User: The target is a bacterial DUF3820 family protein: MNPELIRDAINQVMPFGKYAGRRLFHLPEPYLVWFYQQGFPAGKLGEQLALMYEIKLNGLERVVAPLLDAD

The starting design is an antibody Fv: VH: EVQLVQSGAEVKKPGSSVKVSCKASGGTFSESLFSWVRQAPGQGLEWMGAIDVSDGTTNYAQKFQGRVTITADESTSTAYMELSSLRSEDTAVYYCARVVFGDGLKDYWGQGTLVTVSS VL: NFMLTQPHSVSESPGKTVTISCTRSSGNIKKIYVQWYQQRPGSAPTTVIYENDDRPSGVPDRFSGSIDSSSNSASLTISGLKTEDEADYYCQSLDDSERELIFGGGTKLTVL

Computed backbone of the complex, before any changes:
């Protein structure tokens, strides 16, 4: 995986839905699983949600957490 | 194809209220975010608030908090914006804009509704 | 909260290329999705770019979007400029602290 793509995805803010306003890193796994099952949105948002799903699926949260920007 | 058709122009007196409708077709209505954006004559775009139809959550710009109410009716596929305590500076074109979740942040705009507030 | 700052106006000749900037005042431009709208006189805005660089169906490929981290800005680039491109252009994104949409001030494009 490209580290810059990971940095971009985990720091992106969710623009709509139940968890709008959270960074994608902080989305609950069940929510990402729901997207996986019904299909991710089109476009860049869908690609970043899919990447976040893969990070959680592979248990890589601790590995990527240092890439989170400071609040 | 997603389309948004708004209600017609309105002339209102100061202190009254206006309710503008936005009828949506295409896409899944319940998987949508509707925003209301206004534009005063010669001015830029100003976001007023939004409703996420999927869970009924509303957010309003601080400037309009207490005066604006945004609702959605799934049975008619229509979003509404009501602005109360109208002043002359509320004269503007009011737009609805819609995001259909499956399309990401690609949004669609209504034709606009002119609201004129005059005494 | 942050602001999105656009130039007030730009102009260029038909056939040439113009770039309209959209600078984020604080925070990182890479943390937000930037949309671009075209508004012709007397008409509603229409989406020409969403999610930084994606084009809706029907928008010509001479419209493109980009992000520049070093200047903390997004850009809309219009190549092969046509007189029909004369319009106001707005950038837009979500304010992550308040869950509200922020619009740039708008840029008037004149095609001379």
């Amino acid at each position: 995986m490209n580290p810059e793509l990971i940095r971009d995805a985990i720091n992106q803010v969710m623009p709509f839905g139940k968890y709008a306003g959270r960074r994608l890193f902080h989305l609950p796994e069940p929510y990402l699983v729901w997207f996986y099952q019904q299909g991710f949105p089109a476009g860049k948002l869908g690609e970043q949600l899919a990447l976040m799903y893969e990070i959680k699926l592979n248990g890589l949260e601790r590995v990527v957490a240092p890439l989170l920007d400071a609040d | 194809e997603v389309q948004l058709v708004q209600s017609g122009a309105e002339v209102k007196k100061p202190g009254s209220s206006v309710k503008v409708s936005c009828k949506a077709s295409g896409g899944t209505f319940s998987e949508s975010l509707f925003s209301w954006v206004r534009q005063a004559p010669g001015q830029g775009l100003e976001w007023m608030g939004a409703i996420d139809v999927s869970d009924g959550t509303t957010n309003y710009a601080q400037k309009f908090q207490g005066r604006v109410t945004i609702t959605a009716d799934e049975s008619t596929s229509t979003a509404y914006m009501e602005l109360s305590s109208l002043r002359s500076e509320d004269t503007a074109v009011y737009y609805c804009a819609r995001v259909v979740f499956g399309d990401g942040l690609k949004d669609y705009w209504g034709q606009g509704t002119l609201v004129t507030v005059s005494s | 909260n942050f602001m999105l700052t656009q130039p007030h106006s730009v102009s260029e000749s038909p056939g040439k290329t113009v770039t309209i900037s959209c600078t984020r005042s604080s925070g990182n431009i890479k943390k937000i999705y930037v949309q671009w709208y075209q508004q012709r006189p007397g008409s509603a805005p229409t989406t020409v770019i969403y999610e930084n660089d994606d084009r809706p169906s029907g928008v010509p490929d001479r419209f493109s979007g980009s992000i520049d981290s070093s200047s903390n800005s997004a850009s809309l680039t219009i190549s092969g400029l046509k007189t029909e491109d004369e319009a106001d252009y707005y950038c837009q994104s979500l304010d992550d602290s308040e869950r509200e949409l922020i619009f740039g001030g708008g840029t008037k494009l004149t095609v001379l």

How does it sit on the target?

Expert: All structures and binding changes here are computed predictions, not observations. Binder residues carry H: or L: for the heavy or light chain, target residues have no prefix, and numbering is sequential along each chain.

In CDR-H3, H:V99, H:F101 and H:L105 gather around F16 in a target loop. CDR-L3 meets the same loop, with L:L94 against P15. L:Y33 lies against Q12, P15, K44, L45 and Q48, while salt bridges join L:K30 to D8 and L:D53 to K44. This design is the first parent, the running best against which a trial is compared.

User: What does H:F101L/H:G102L do in CDR-H3?

Expert: Predicted affinity is about unchanged, so the parent stays. H:L101 keeps the F16 contact and adds W34 and F35, while H:L102 retains glycine's backbone hydrogen bond with A42. The extra contacts bring no clear benefit.

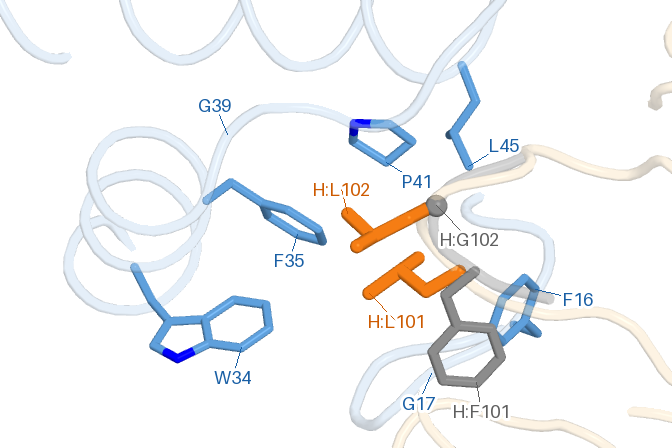
H:F101L/H:G102L near F16, W34 and F35, with old side chains gray, new ones orange and target residues blue. Each close-up shows one of several predicted models, with close polar atoms joined by dashes; a bond that most other predictions lack is treated as absent in the text.

User: And H:V99Y/H:F101W?

Expert: The calculation strongly disfavors it. Both original residues touch F16, but the variant cannot be placed reliably. Two larger side chains may overcrowd that spot.

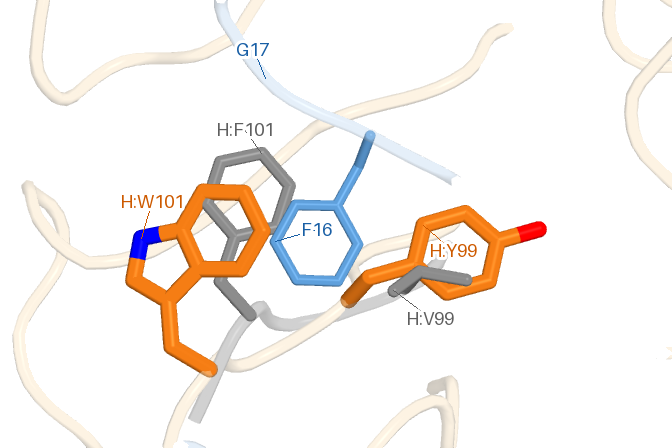
H:V99Y/H:F101W beside F16 and G17.

User: What about H:L105W/L:Y33T, in CDR-H3 and CDR-L1?

Expert: It is predicted to impair binding severely. The parent's leucine covers P15 and F16, and its tyrosine packs broadly and hydrogen-bonds to Q48. With the new pose uncertain, crowding by tryptophan and loss of the tyrosine ring are only possible causes.

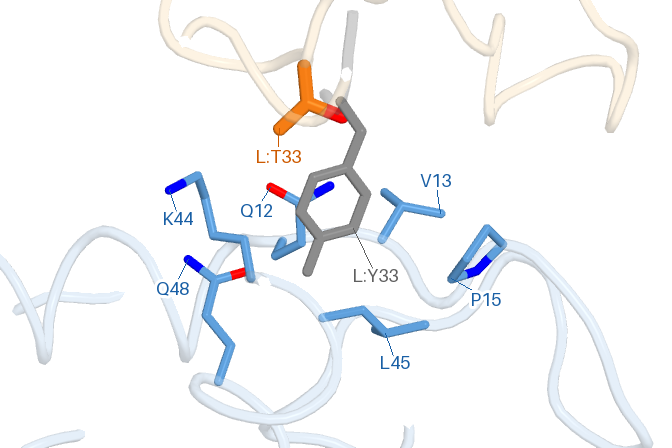
L:Y33T laid onto the parent's pose, near Q12, K44, L45 and Q48.

User: How does H:F101L/H:G104L fare?

Expert: Predicted affinity decreases sharply, and no dependable pose emerges. H:G104 only grazes F16, P41 and A42. Since H:F101L is tolerated in the first trial, the likelier problem is too little room or backbone freedom for leucine at H:104.

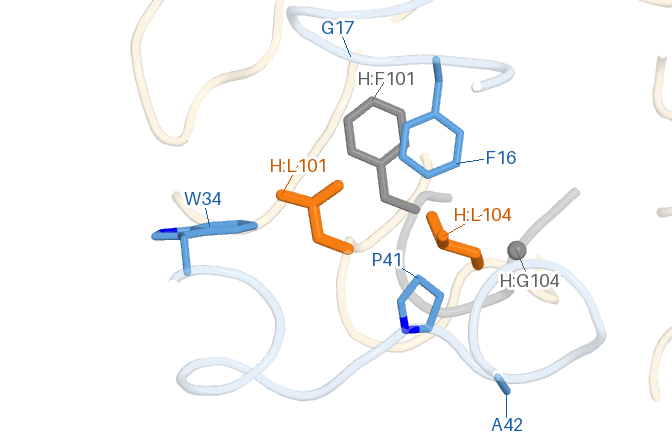
H:F101L/H:G104L near F16, P41 and A42.

User: What happens with H:L33K/L:K30R, in CDR-H1 and CDR-L1?

Expert: The modelled interaction gets weaker. The arginine keeps the D8 salt bridge and adds one to E4, and L:E98 replaces L:D96 against V13. H:L33 has no stable contact, and lysine there just brushes P15. A charge beside this nonpolar patch may cost more than the added bridge returns.

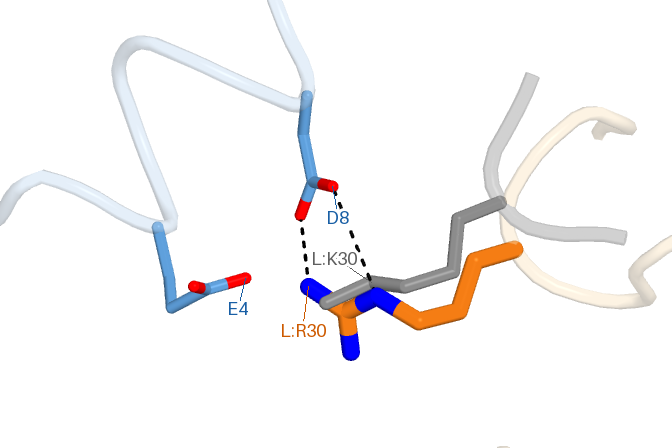
L:K30R with E4 and D8.

User: And H:E31L/L:L94F, in CDR-H1 and CDR-L3?

Expert: This pair is favored by the calculation and becomes the parent. H:L31 rests on W34, where glutamate makes no lasting contact, and L:F94 reaches beyond P15 to V13, A20 and G21. Elsewhere, L:D54 gains a salt bridge with K44. Both swaps plausibly bury more nonpolar surface, though this trial cannot divide the credit.

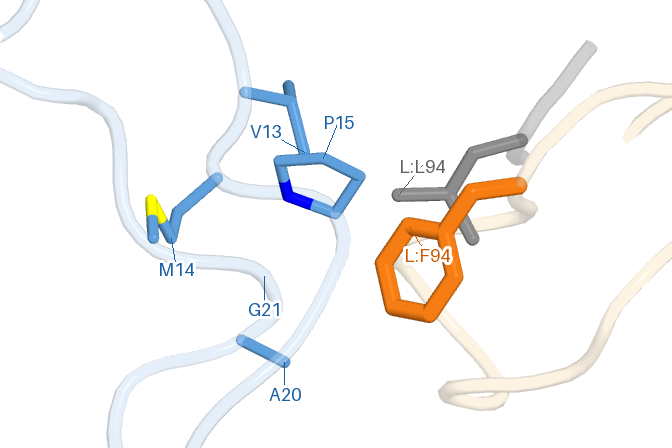
L:L94F among V13, P15, A20 and G21.

User: What does L:Y33F/L:D96T do?

Expert: The modelled interaction stays about as strong, so neither swap is kept. Phenylalanine preserves the packing on Q12, K44 and L45 without tyrosine's hydrogen bonds, and threonine in CDR-L3 touches V13 and G21 as aspartate does. New heavy-chain contacts with F16, G17 and W34 may offset the loss of the D8 salt bridge and of hydrogen bonds to Q12 and A42.

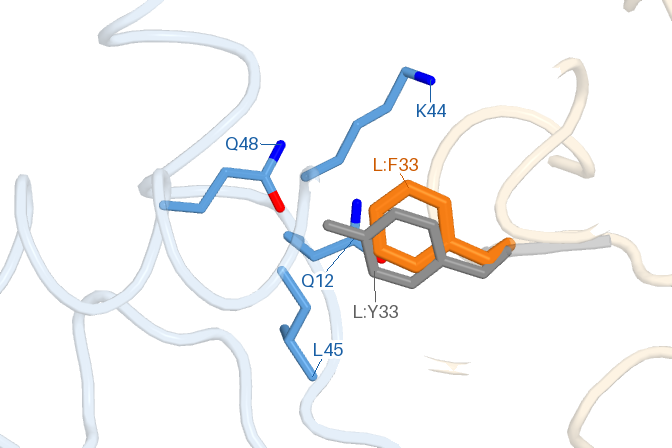
L:Y33F with Q12, K44, L45 and Q48.

User: How about H:F101M/L:Y33L?

Expert: Predicted affinity decreases greatly. Methionine still meets F16, and leucine still meets Q12, K44 and L45, minus the hydrogen bonds to L45 and Q48. Phenylalanine lacks those bonds too, so losing one or both aromatic rings is the more plausible cause.

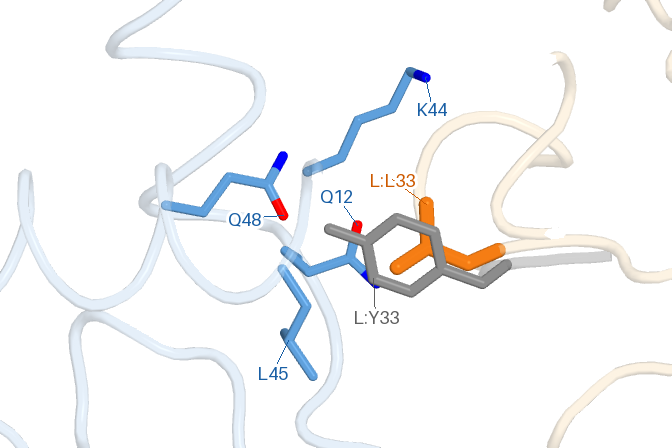
L:Y33L with Q12, K44, L45 and Q48.

User: And H:D55E/L:Y33D?

Expert: This is heavily disfavored by the calculation, which finds no trustworthy placement. H:D55, in CDR-H2, only skims K18 in the parent, whereas L:Y33 is well packed. A short, charged aspartate probably replaces that ring poorly, though the longer glutamate may also contribute.

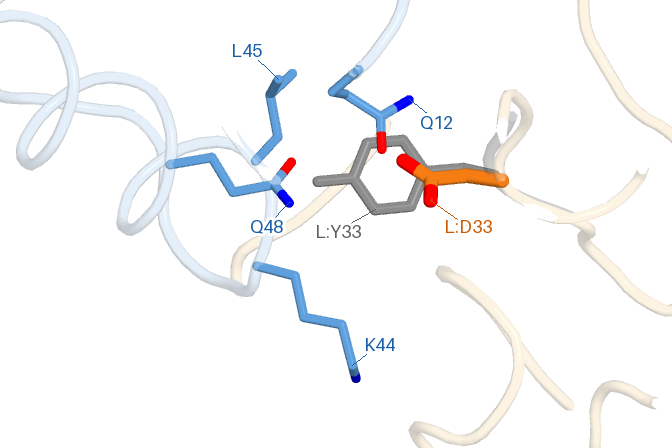
L:Y33D laid onto the parent's pose, near Q12, K44, L45 and Q48.

User: What comes of L:Y33F/L:R99K?

Expert: It is predicted to improve binding, and both swaps enter the parent. The ring again keeps its packing and gives up its hydrogen bonds, while lysine in CDR-L3 loses arginine's bond to the A20 backbone. Meanwhile H:L33 gains contact with F16, H:D52 with G17 and H:S54 with W34. The same gains accompany L:Y33F/L:D96T, but here the D8 salt bridge survives, which may help explain the difference.

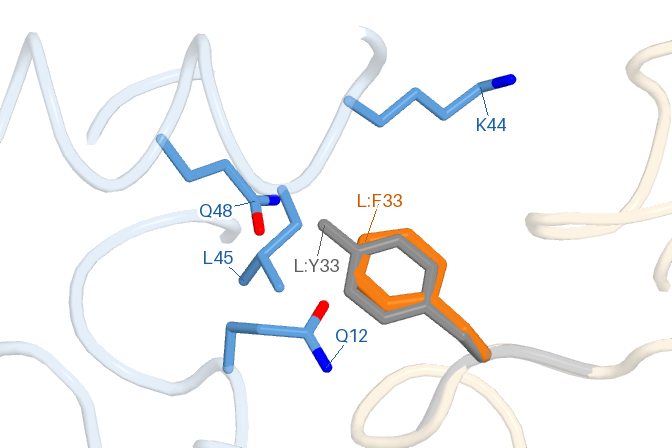
L:Y33F beside Q12, K44, L45 and Q48.

User: What about H:G102I/L:F94Y?

Expert: The modelled interaction gets much weaker, and the pose is unresolved. In the parent, H:G102 lightly touches P41 and A42, and L:F94 sits against V13, P15, A20 and G21. A branched residue might strain CDR-H3, or the added hydroxyl might fit that nonpolar patch badly.

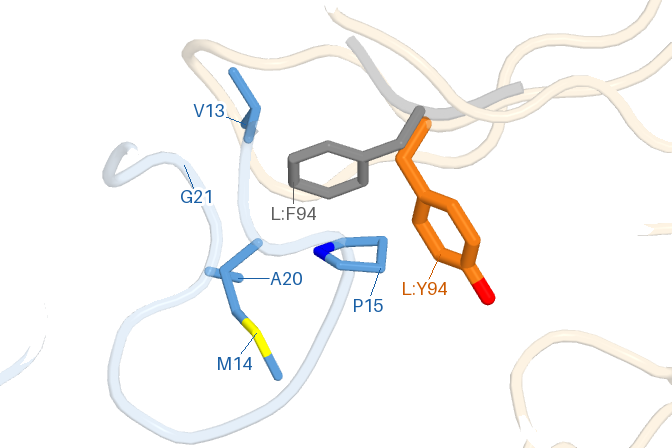
L:F94Y near V13, P15, A20 and G21.

User: And L:I32Y alone, in CDR-L1?

Expert: Predicted affinity increases greatly, making this the parent. Isoleucine hardly reaches Q12, whereas tyrosine lies against V13. H:T57 also gains a hydrogen bond to the K18 backbone and H:F101 reaches F35, although H:L105 leaves P15 and L:D96 leaves V13. The broad ring seems to cover the valine and help seat the heavy chain.

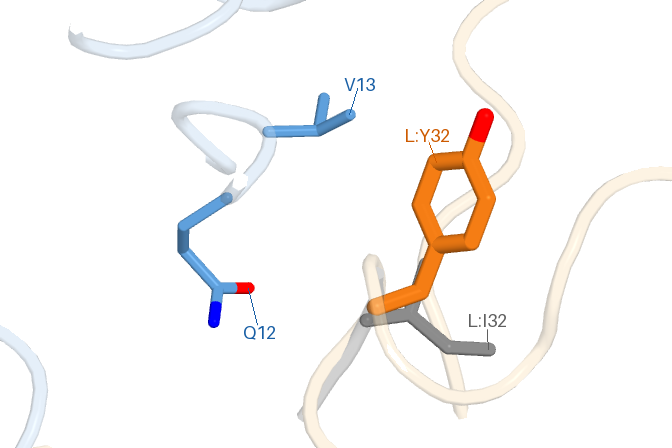
L:I32Y beside Q12 and V13.

User: What does H:D52S do in CDR-H2?

Expert: It is predicted to impair binding substantially. Aspartate fits against G17, but the smaller serine scarcely reaches it, and the bond from H:T57 to K18 disappears. Aspartate apparently helps hold the two loops together.

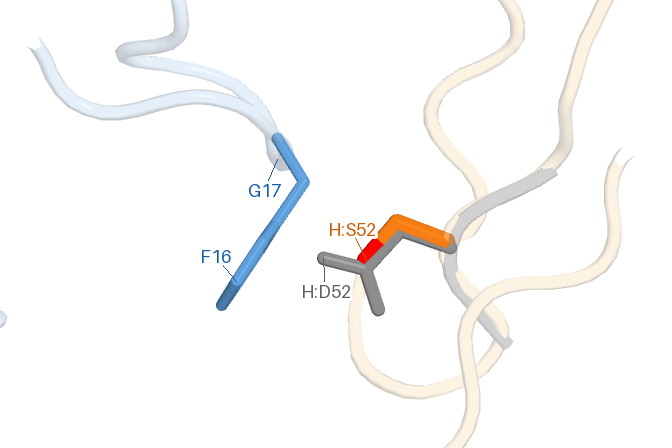
H:D52S next to F16 and G17.

User: How does H:L33S/L:K30Y fare?

Expert: The calculation disfavors it by a wide margin. Serine gives up most of leucine's contact with F16, and tyrosine trades the D8 salt bridge for a hydrogen bond to D69. H:F101 also loses F35 and P41. Reduced nonpolar packing and the missing charge pair could each be responsible.

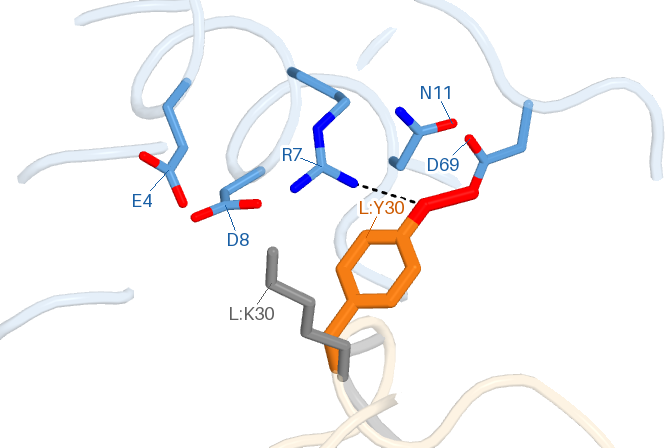
L:K30Y with E4, D8 and D69.

User: And H:G104R/L:F94I?

Expert: Predicted affinity decreases steeply. Arginine, like glycine, only brushes A42. Isoleucine keeps P15 and A20 but loses V13 and G21, and both H:D55 and H:T57 lose hydrogen bonds to the K18 backbone. The smaller side chain may be unable to span the patch, though arginine could share the blame.

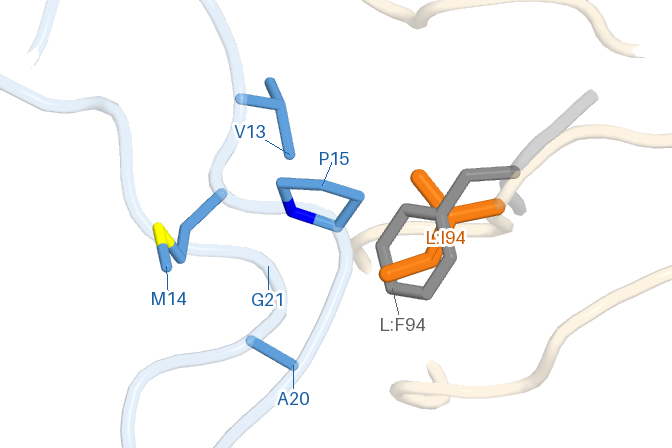
L:F94I among V13, P15, A20 and G21.

User: What happens with H:L31D?

Expert: The modelled interaction gets weaker. Leucine's contact with W34 vanishes, and aspartate finds no steady partner. H:S54 also leaves W34 as other heavy-chain contacts rearrange. This single swap suggests that the tryptophan prefers a nonpolar neighbor at H:31.

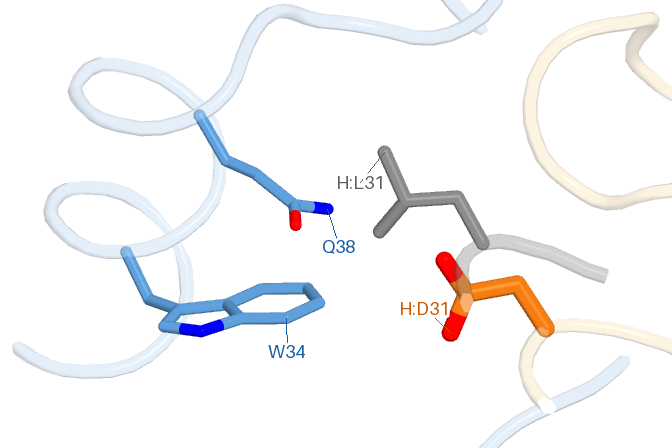
H:L31D near W34 and Q38.

User: And H:D55S?

Expert: It is strongly disfavored by the calculation. Serine loses aspartate's hydrogen bond to the K18 backbone, and the bond from H:T57 goes too, although H:L105 regains P15. Serine is probably too short to stand in for the carboxylate.

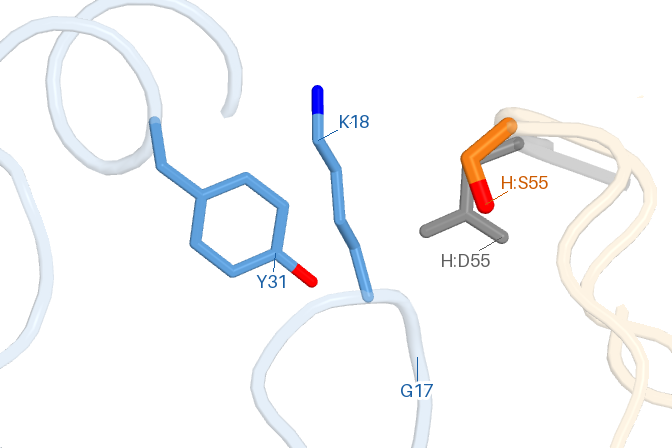
H:D55S beside G17, K18 and Y31.

User: What about H:G104H/L:F94I?

Expert: This pair is predicted to impair binding greatly. Histidine loses glycine's faint touch on A42, isoleucine retains only P15, and both bonds to K18 break again. That fits a need for the ring at L:94, but L:F94I is never separated from a swap at H:104.

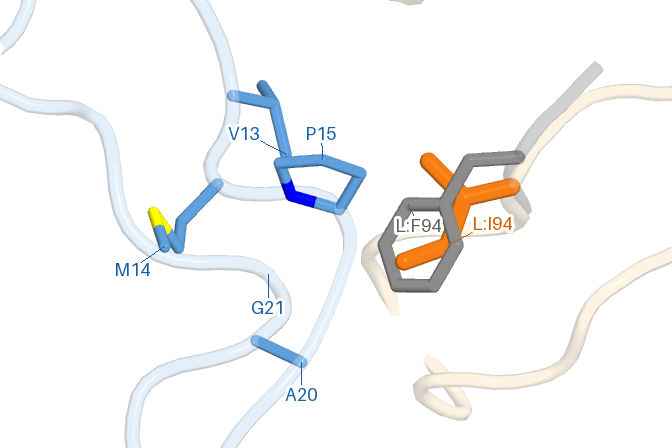
L:F94I with V13, P15, A20 and G21.

User: Which design ranks best overall?

Expert: The one carrying H:E31L/L:I32Y/L:Y33F/L:L94F/L:R99K, whose predicted binding is far stronger than the starting design's: VH: EVQLVQSGAEVKKPGSSVKVSCKASGGTFSLSLFSWVRQAPGQGLEWMGAIDVSDGTTNYAQKFQGRVTITADESTSTAYMELSSLRSEDTAVYYCARVVFGDGLKDYWGQGTLVTVSS VL: NFMLTQPHSVSESPGKTVTISCTRSSGNIKKYFVQWYQQRPGSAPTTVIYENDDRPSGVPDRFSGSIDSSSNSASLTISGLKTEDEADYYCQSFDDSEKELIFGGGTKLTVL

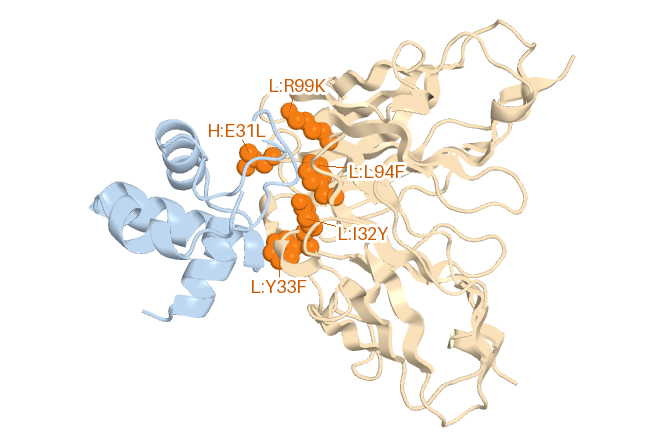
The final complex, with the target pale blue, the binder pale orange and side chains that differ from the start as orange spheres.

User: What does this target want from a binder?

Expert: The predictions favor aromatic rings on the light chain: tyrosine at L:32 against V13, which is the clearest single gain, phenylalanine at L:94 across V13, P15, A20 and G21, and a ring at L:33 against Q12, K44 and L45, where the hydroxyl appears dispensable.

On the heavy chain, they favor leucine at H:31 against W34, with nonpolar H:L33, H:F101 and H:L105 around F16. Aspartates at H:52 and H:55, together with H:T57, hold G17 and K18. The best design also pairs L:K30 with D8, and acidic L:E51, L:D53 and L:D54 with K44.

The predictions argue against serine at H:52 or H:55 and aspartate at H:31. On the evidence of paired swaps only, they also discourage losing the ring at L:33, changing L:F94, enlarging H:V99 and H:F101 together, and replacing the glycine at H:104.